A tyrosine on a β-strand, with a second tyrosine, two histidines and several aliphatic side chains for company, marks this site on an Lrp/AsnC family transcriptional regulator from Desulfovibrionaceae. The binder is a nanobody, numbered sequentially rather than by an antibody scheme.

Target: MAIIGIILHTLKDKTDEVRAKVEATDDMQVYGLHEEKYLVVVGEMPSETLEKRLEKWEKTDGVLAVYTTYVNVEDEQD

Starting nanobody: QVQLVESGGGLVQAGGSLRLSCAASGFTSGNAVMHWYRQAPGKEREWVAAINSGTGRTHYADSVKGRFTISRDNAKNTVYLQMNSLKPEDTAVYYCNVDIITPGLDFSDYWGQGTQVTVSA

Structure prediction before any mutation:
């Protein structure tokens, strides 16, 4: 499982709709909103699914751009 | 410093066409989303169209879909708005706007001064 940070750059009038879609996703969480159009999101997902998940968000209605801010690979167990 | 300069506005009869230009300088375009907005007298500024400089994906307000086309010339760092089948309701000052994310997650936006479009019946 990787932990990823992303910014979803939205149309201002679509931010609430996009936020709701993120919050309906079990493995993603909204951590902030900047200037009514940048959603700060953290997700946890298998690293092999990451590219496809980001592509899905890039094609979501109301999303103008997706920026990956960090990727952290899940550490092994103690 | 970022500068945006709009041009190409004017007076046109209903059903006519205009092409607006937005010449941009002072930033590298790969991480930018460029927009057109418009503001009619007595109304709030309305979003019209956007283009993602990196992917080339375009987006349009419902009121202009099928009539307006946003495009970009990367070599000239210029964004265009081709406006066809113009209606009196399209009369407004048209503004170019750019949203930029820089390294370190600085969020900045910049506006041009606008160009007047007037569509007569």
């Amino acid at each position: 499982m990787a932990i990823i940070g992303i910014i979803l750059h939205t149309l201002k009038d679509k931010t609430d709709e996009v936020r709701a879609k993120v919050e309906a996703t079990d493995d993603m969480q909204v951590y902030g909103l900047h200037e009514e159009k940048y959603l700060v999101v953290v997700g946890e997902m298998p690293s092999e699914t990451l590219e496809k998940r980001l592509e899905k968000w890039e094609k979501t209605d109301g999303v103008l751009a997706v920026y990956t801010t960090y990727v952290n690979v899940e550490d092994e167990q103690d | 410093q970022v500068q945006l300069v709009e041009s190409g506005g004017g007076l046109v009869q209903a059903g006519g066409s205009l092409r607006l230009s937005c010449a941009a300088s002072g930033f590298t375009s790969g991480n930018a989303v460029m927009h057109w907005y418009r503001q009619a007298p007595g109304k709030e500024r309305e979003w019209v169209a956007a283009i993602n400089s990196g992917t080339g994906r375009t987006h349009y307000a419902d009121s202009v879909k099928g009539r307006f086309t946003i495009s970009r010339d990367n070599a000239k760092n210029t964004v265009y708005l081709q406006m066809n089948s113009l209606k009196p309701e399209d009369t407004a000052v048209y503004y170019c706007n750019v949203d930029i994310i820089t390294p370190g997650l600085d969020f900045s936006d910049y506006w041009g001064q606008g160009t007047q479009v007037t569509v007569s019946a």

Every structure and binding effect here is a model's prediction, not a measurement. Each round mutates the best design so far, called the template.

## Round 1

Q: Phe107, in the binder's CDR3, rests against target Ile7, His34 and Tyr38. What does Phe107→Trp do?

A: The variant scores far below the template, and the model cannot place it reliably. The larger ring probably does not fit among these residues.

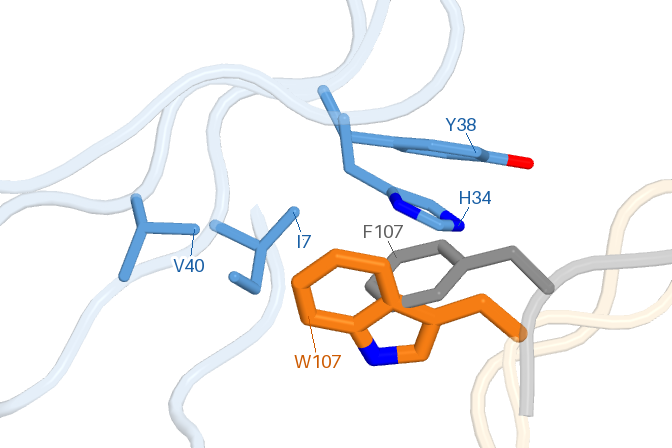
Phe107→Trp, with the old side chain gray, the new one orange, and target Ile7, His34, Tyr38 and Val40 blue. In every panel, a dashed line is a polar contact in that particular model; the text follows the consensus of the predictions, so the two can differ.

## Round 2

Q: Neither Gly30 in CDR1 nor Thr58 in CDR2 keeps contact with the target. What follows from Gly30→Asn with Thr58→Ala?

A: Predicted binding is improved, and both mutations are kept. Neither new residue makes a lasting contact, but binder Asn52 gains a hydrogen bond to target Glu58. A subtle loop adjustment may be responsible, caused by either mutation or both.

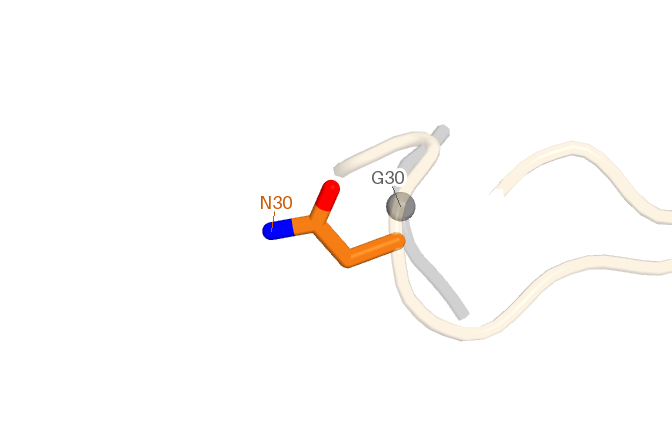
Gly30→Asn, with no target residue near enough to draw.

## Round 3

Q: CDR2's Asn52 hydrogen-bonds to target Glu58 and the Leu64 backbone, while Phe107 meets target Ile7, His34 and Tyr38. How does Asn52→Met with Phe107→His fare?

A: It ranks far lower, with no dependable binding geometry. Methionine cannot reproduce the amide's hydrogen bonds, and histidine is more polar than phenylalanine; either could be costly.

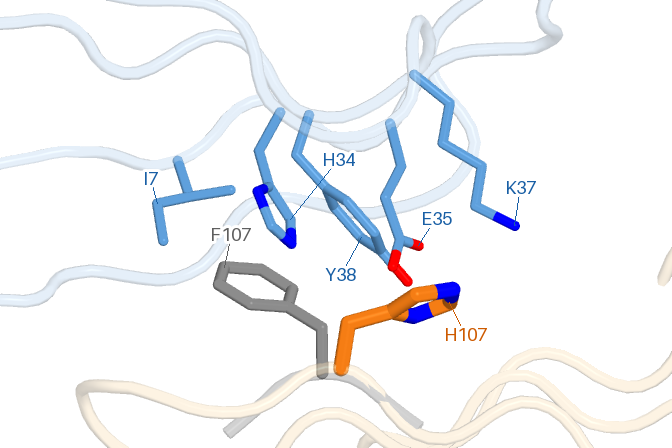
Phe107→His laid onto the earlier pose, with target Ile7, His34, Glu35, Lys37 and Tyr38.

## Round 4

Q: In the template's CDR3, Ile101 touches target Tyr67 and Thr102 has no regular partner. What about Ile101→Val with Thr102→Ser?

A: The pair scores above the template and is carried forward. Val101 contacts both target Tyr38 and Tyr67, while Ser102 remains unengaged. Valine may settle better between the rings, though its effect cannot be separated from serine's.

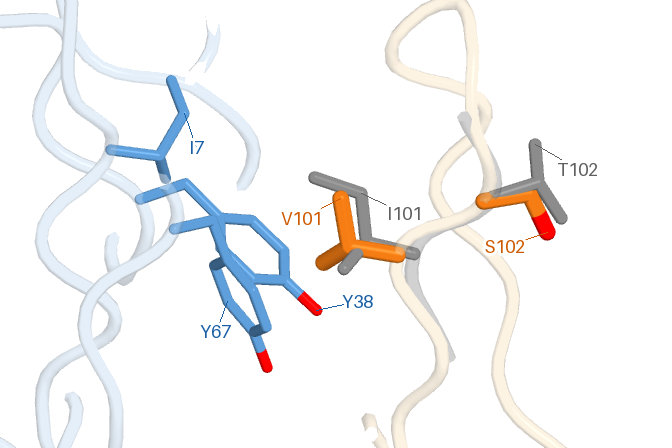
Ile101→Val and Thr102→Ser near target Ile7, Tyr38 and Tyr67.

## Round 5

Q: CDR1's Val33 lies against target His9 and Leu64. What is expected of Val33→Met?

A: It is expected to reduce affinity sharply, and the model finds no convincing complex. The longer side chain probably crowds a closely fitted spot.

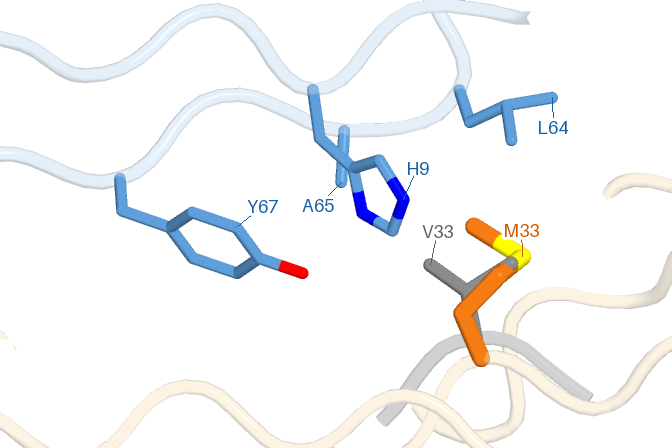
Val33→Met with target His9, Leu64, Ala65 and Tyr67.

## Round 6

Q: CDR1's Asn31 only grazes target Tyr67. How does Asn31→Arg compare?

A: It ranks higher and becomes the template. Arg31 lies against Tyr67 and hydrogen-bonds to the target's Thr68 backbone. Its length plausibly lets it cover the ring while reaching a carbonyl.

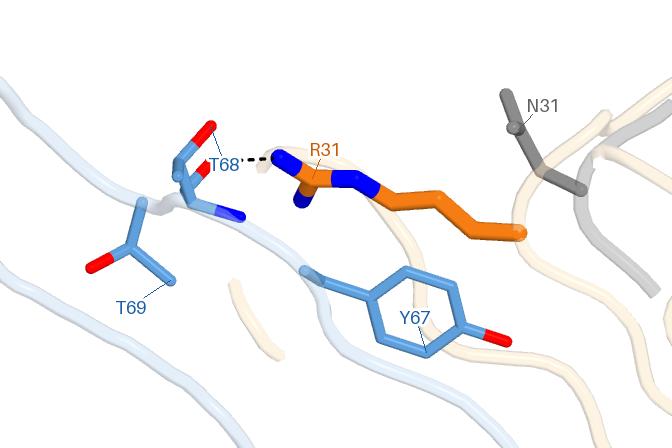
Asn31→Arg beside target Tyr67, Thr68 and Thr69.

## Round 7

Q: CDR3's Asp109 sits near target Glu35, another negative charge. What does Asp109→Ser change?

A: Predicted binding is essentially unchanged, so Asp109 stays. Serine removes the charge pairing and brushes target Lys37, suggesting that the repulsion costs little.

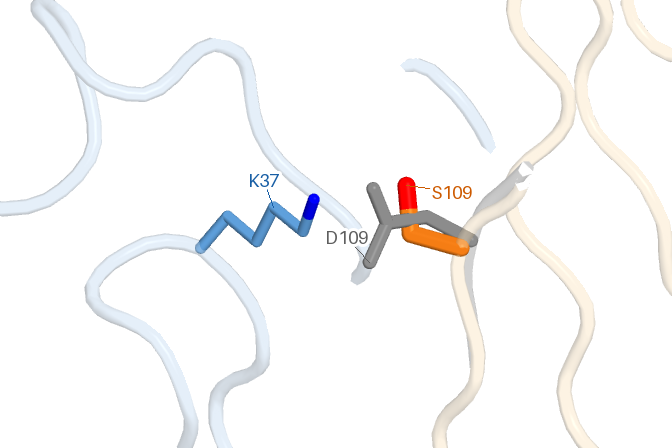
Asp109→Ser near target Lys37.

## Round 8

Q: CDR2's His59 leans on target Leu64, and Phe107 on target Ile7, His34 and Tyr38. Where does His59→Leu with Phe107→Ile rank?

A: Far lower, and its placement is uncertain. Both mutations swap flat rings for branched chains that may fit poorly, but the loss cannot be assigned to either.

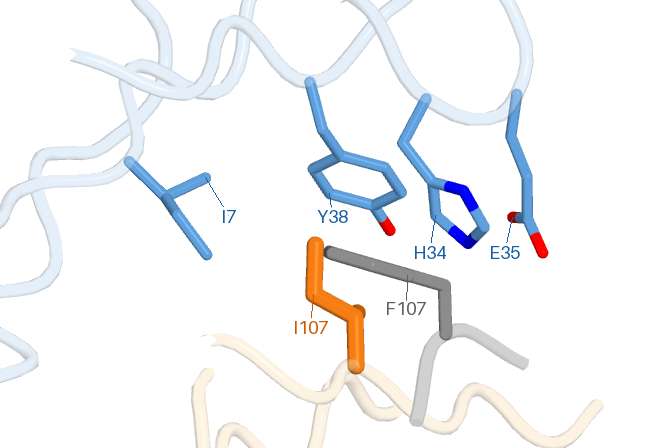
Phe107→Ile with target Ile7, His34, Glu35 and Tyr38.

## Round 9

Q: Val101 contacts target Tyr38 and Tyr67, and Phe107 covers the target's Ile7, His34 and Tyr38 patch. What comes of Val101→Leu with Phe107→Glu?

A: Predicted binding is reduced. Leu101 keeps both tyrosines, but Glu107 gives up the patch and lies near target Glu35, which binder Asp109 no longer approaches. Binder Leu105 picks up target His34 and Tyr38, apparently too little to offset the missing ring and the new repulsion.

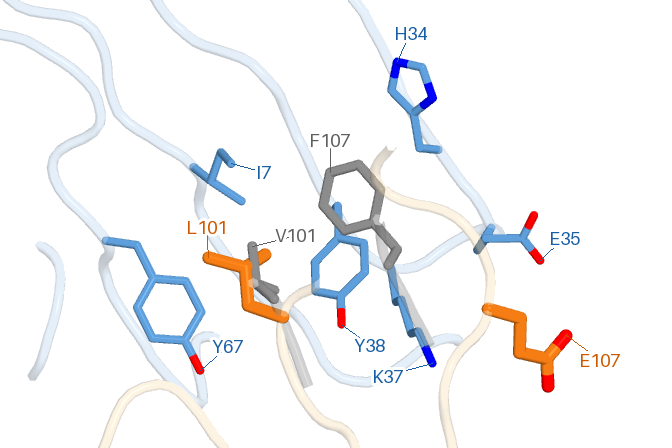
Val101→Leu and Phe107→Glu with target Ile7, His34, Glu35, Lys37, Tyr38 and Tyr67.

## Round 10

Q: Asn52 bonds to target Glu58 and the Leu64 backbone, and Phe107 occupies its usual patch. How does Asn52→Glu with Phe107→Tyr score?

A: Below the template. Glu52 touches target Ala65 but loses both hydrogen bonds, although binder His59 now bonds to the Leu64 backbone. Tyr107 retains target His34 and Tyr38 while trading Ile7 for Glu35. The lost bonds, the added hydroxyl or both may be to blame.

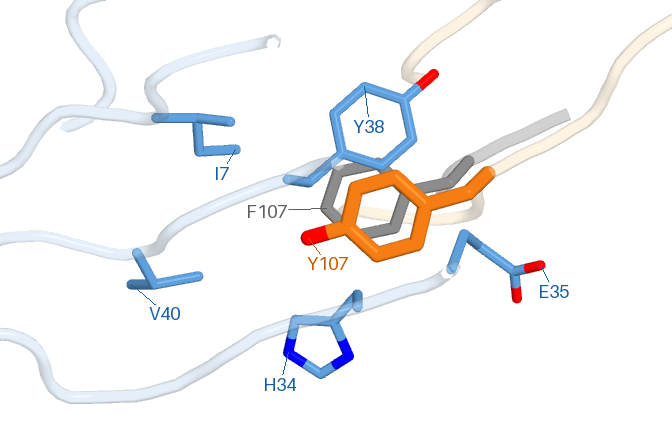
Phe107→Tyr with target Ile7, His34, Glu35, Tyr38 and Val40.

## Round 11

Q: CDR3's Leu105 touches target Thr69, and Phe107 touches target Ile7, His34 and Tyr38. What happens with Leu105→His and Phe107→Arg?

A: Predicted binding is greatly reduced. His105 holds no contact, Arg107 merely skims target Glu35, and binder Arg31 loses its backbone hydrogen bond. These polar replacements seem unable to supply the lost packing.

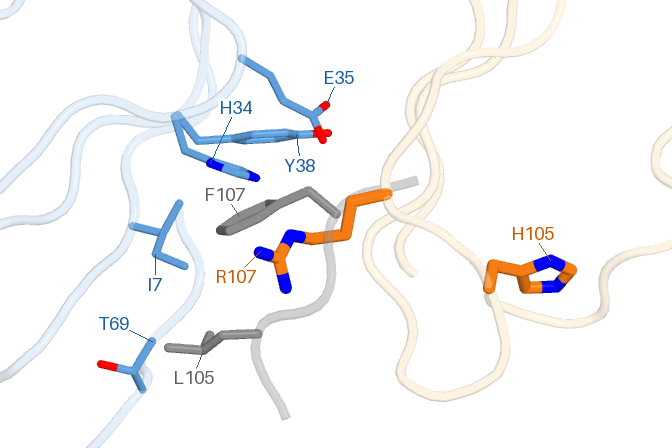
Leu105→His and Phe107→Arg with target Ile7, His34, Glu35, Tyr38 and Thr69.

## Round 12

Q: With Phe107 still against target Ile7, His34 and Tyr38, what does Phe107→Pro do alone?

A: It ranks far lower. Proline makes only glancing contact with target Glu35 and Tyr38, though binder Asp99 gains a hydrogen bond to Tyr38. Proline likely leaves the patch uncovered and may also distort the loop.

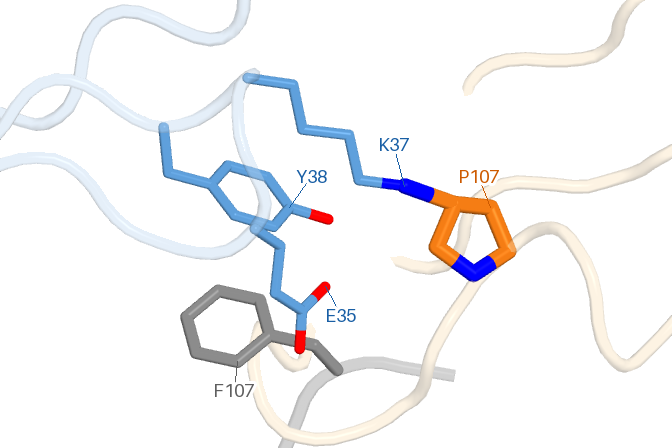
Phe107→Pro, with the old binder laid onto the new pose, near target Glu35, Lys37 and Tyr38.

## Round 13

Q: Leu105 rests on target Thr69. What is the effect of Leu105→Gly?

A: The variant scores about level with the template and is not adopted. The contact disappears, so it probably contributes little.

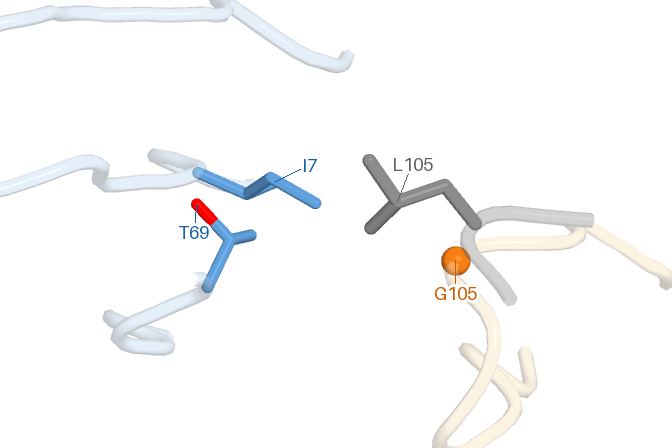
Leu105→Gly near target Ile7 and Thr69.

## Round 14

Q: Val33 meets target His9 and Leu64, while CDR3's Ile100 just reaches target Tyr38. How does Val33→Gly with Ile100→Val fare?

A: It scores far below the template, without a trustworthy bound arrangement. Together with round 5, this suggests that position 33 needs roughly valine's size, although Ile100→Val may contribute.

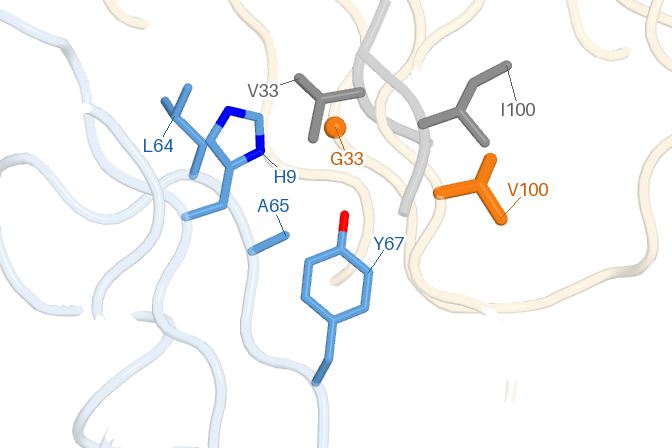
Val33→Gly and Ile100→Val with target His9, Leu64, Ala65 and Tyr67.

## Round 15

Q: Arg31 engages target Tyr67 and the Thr68 backbone, and CDR1's His35 lightly touches target His9 and Leu64. What about Arg31→Trp with His35→Phe?

A: Predicted binding is about the same, and the template stands. Trp31 spreads over target Tyr67, Thr68 and Thr69, and Phe35 sits against Leu64. The added packing may balance the lost hydrogen bond.

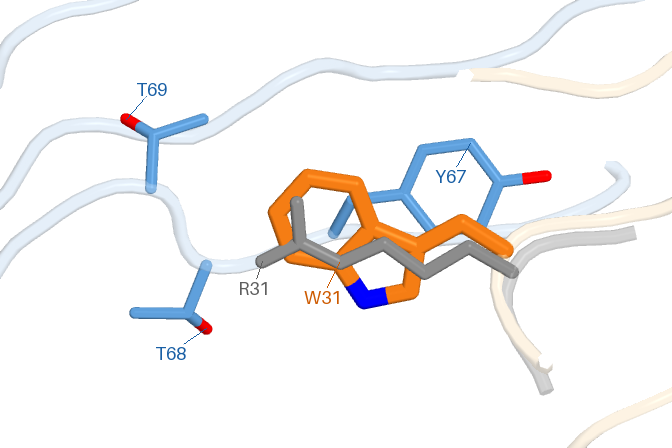
Arg31→Trp beside target Tyr67, Thr68 and Thr69.

## Round 16

Q: Arg31 holds target Tyr67 and the Thr68 backbone, and Leu105 contacts target Thr69. What is expected of Arg31→Lys with Leu105→Ile?

A: The pair is expected to reduce affinity. Lys31 loses the hydrogen bond and scarcely reaches Tyr67, while Ile105 touches target Ile7 and Thr69. Since position 105 tolerates even glycine, lysine is the likelier cause.

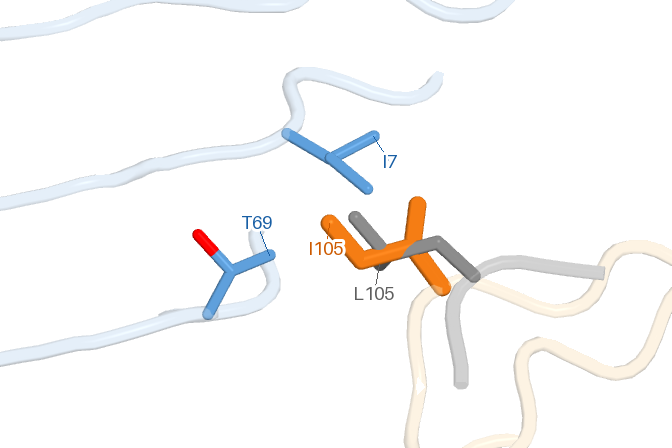
Leu105→Ile near target Ile7 and Thr69.

## What the target wants

The best design comes from round 6 and carries Gly30→Asn, Asn31→Arg, Thr58→Ala, Ile101→Val and Thr102→Ser. It ranks far higher than the start, with a confidently predicted interface.

Final nanobody: QVQLVESGGGLVQAGGSLRLSCAASGFTSNRAVMHWYRQAPGKEREWVAAINSGTGRAHYADSVKGRFTISRDNAKNTVYLQMNSLKPEDTAVYYCNVDIVSPGLDFSDYWGQGTQVTVSA

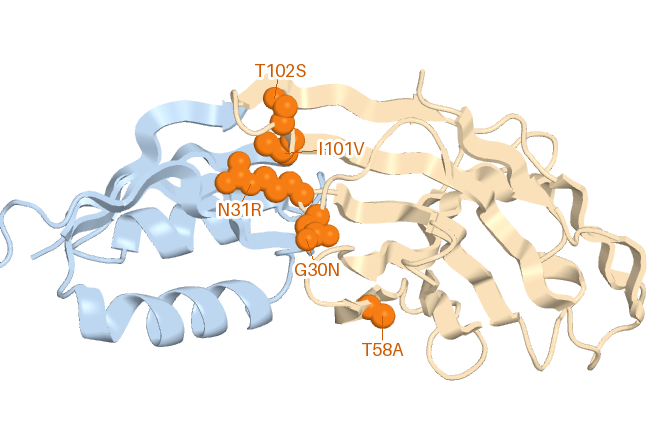
The final complex, with the target pale blue, the binder pale orange and the mutated side chains as orange spheres.

The predictions favor phenylalanine at binder position 107, against target Ile7, His34 and Tyr38. Every variant replacing it ranks lower, though only tryptophan and proline are tested alone. They also favor compact hydrophobic residues: Val33 against target His9 and Leu64, and Val101 against target Tyr38 and Tyr67.

Around this core, position 31 appears to suit a large side chain that covers target Tyr67, such as arginine or possibly tryptophan. Asn52 supplies hydrogen bonds to target Glu58 and the Leu64 backbone. Binder Asp99 bonds to target His9 and forms a salt bridge with Lys37, and framework Trp47 covers target Leu11, but neither is varied. Binder His59 adds packing against target Leu64, while positions 105 and 109 look more forgiving.

The predictions argue against enlarging or removing the ring at 107 and against lengthening Val33. Less directly, from paired mutations, they also disfavor charge at 107, glycine at 33, lysine at 31 and loss of the amide at 52.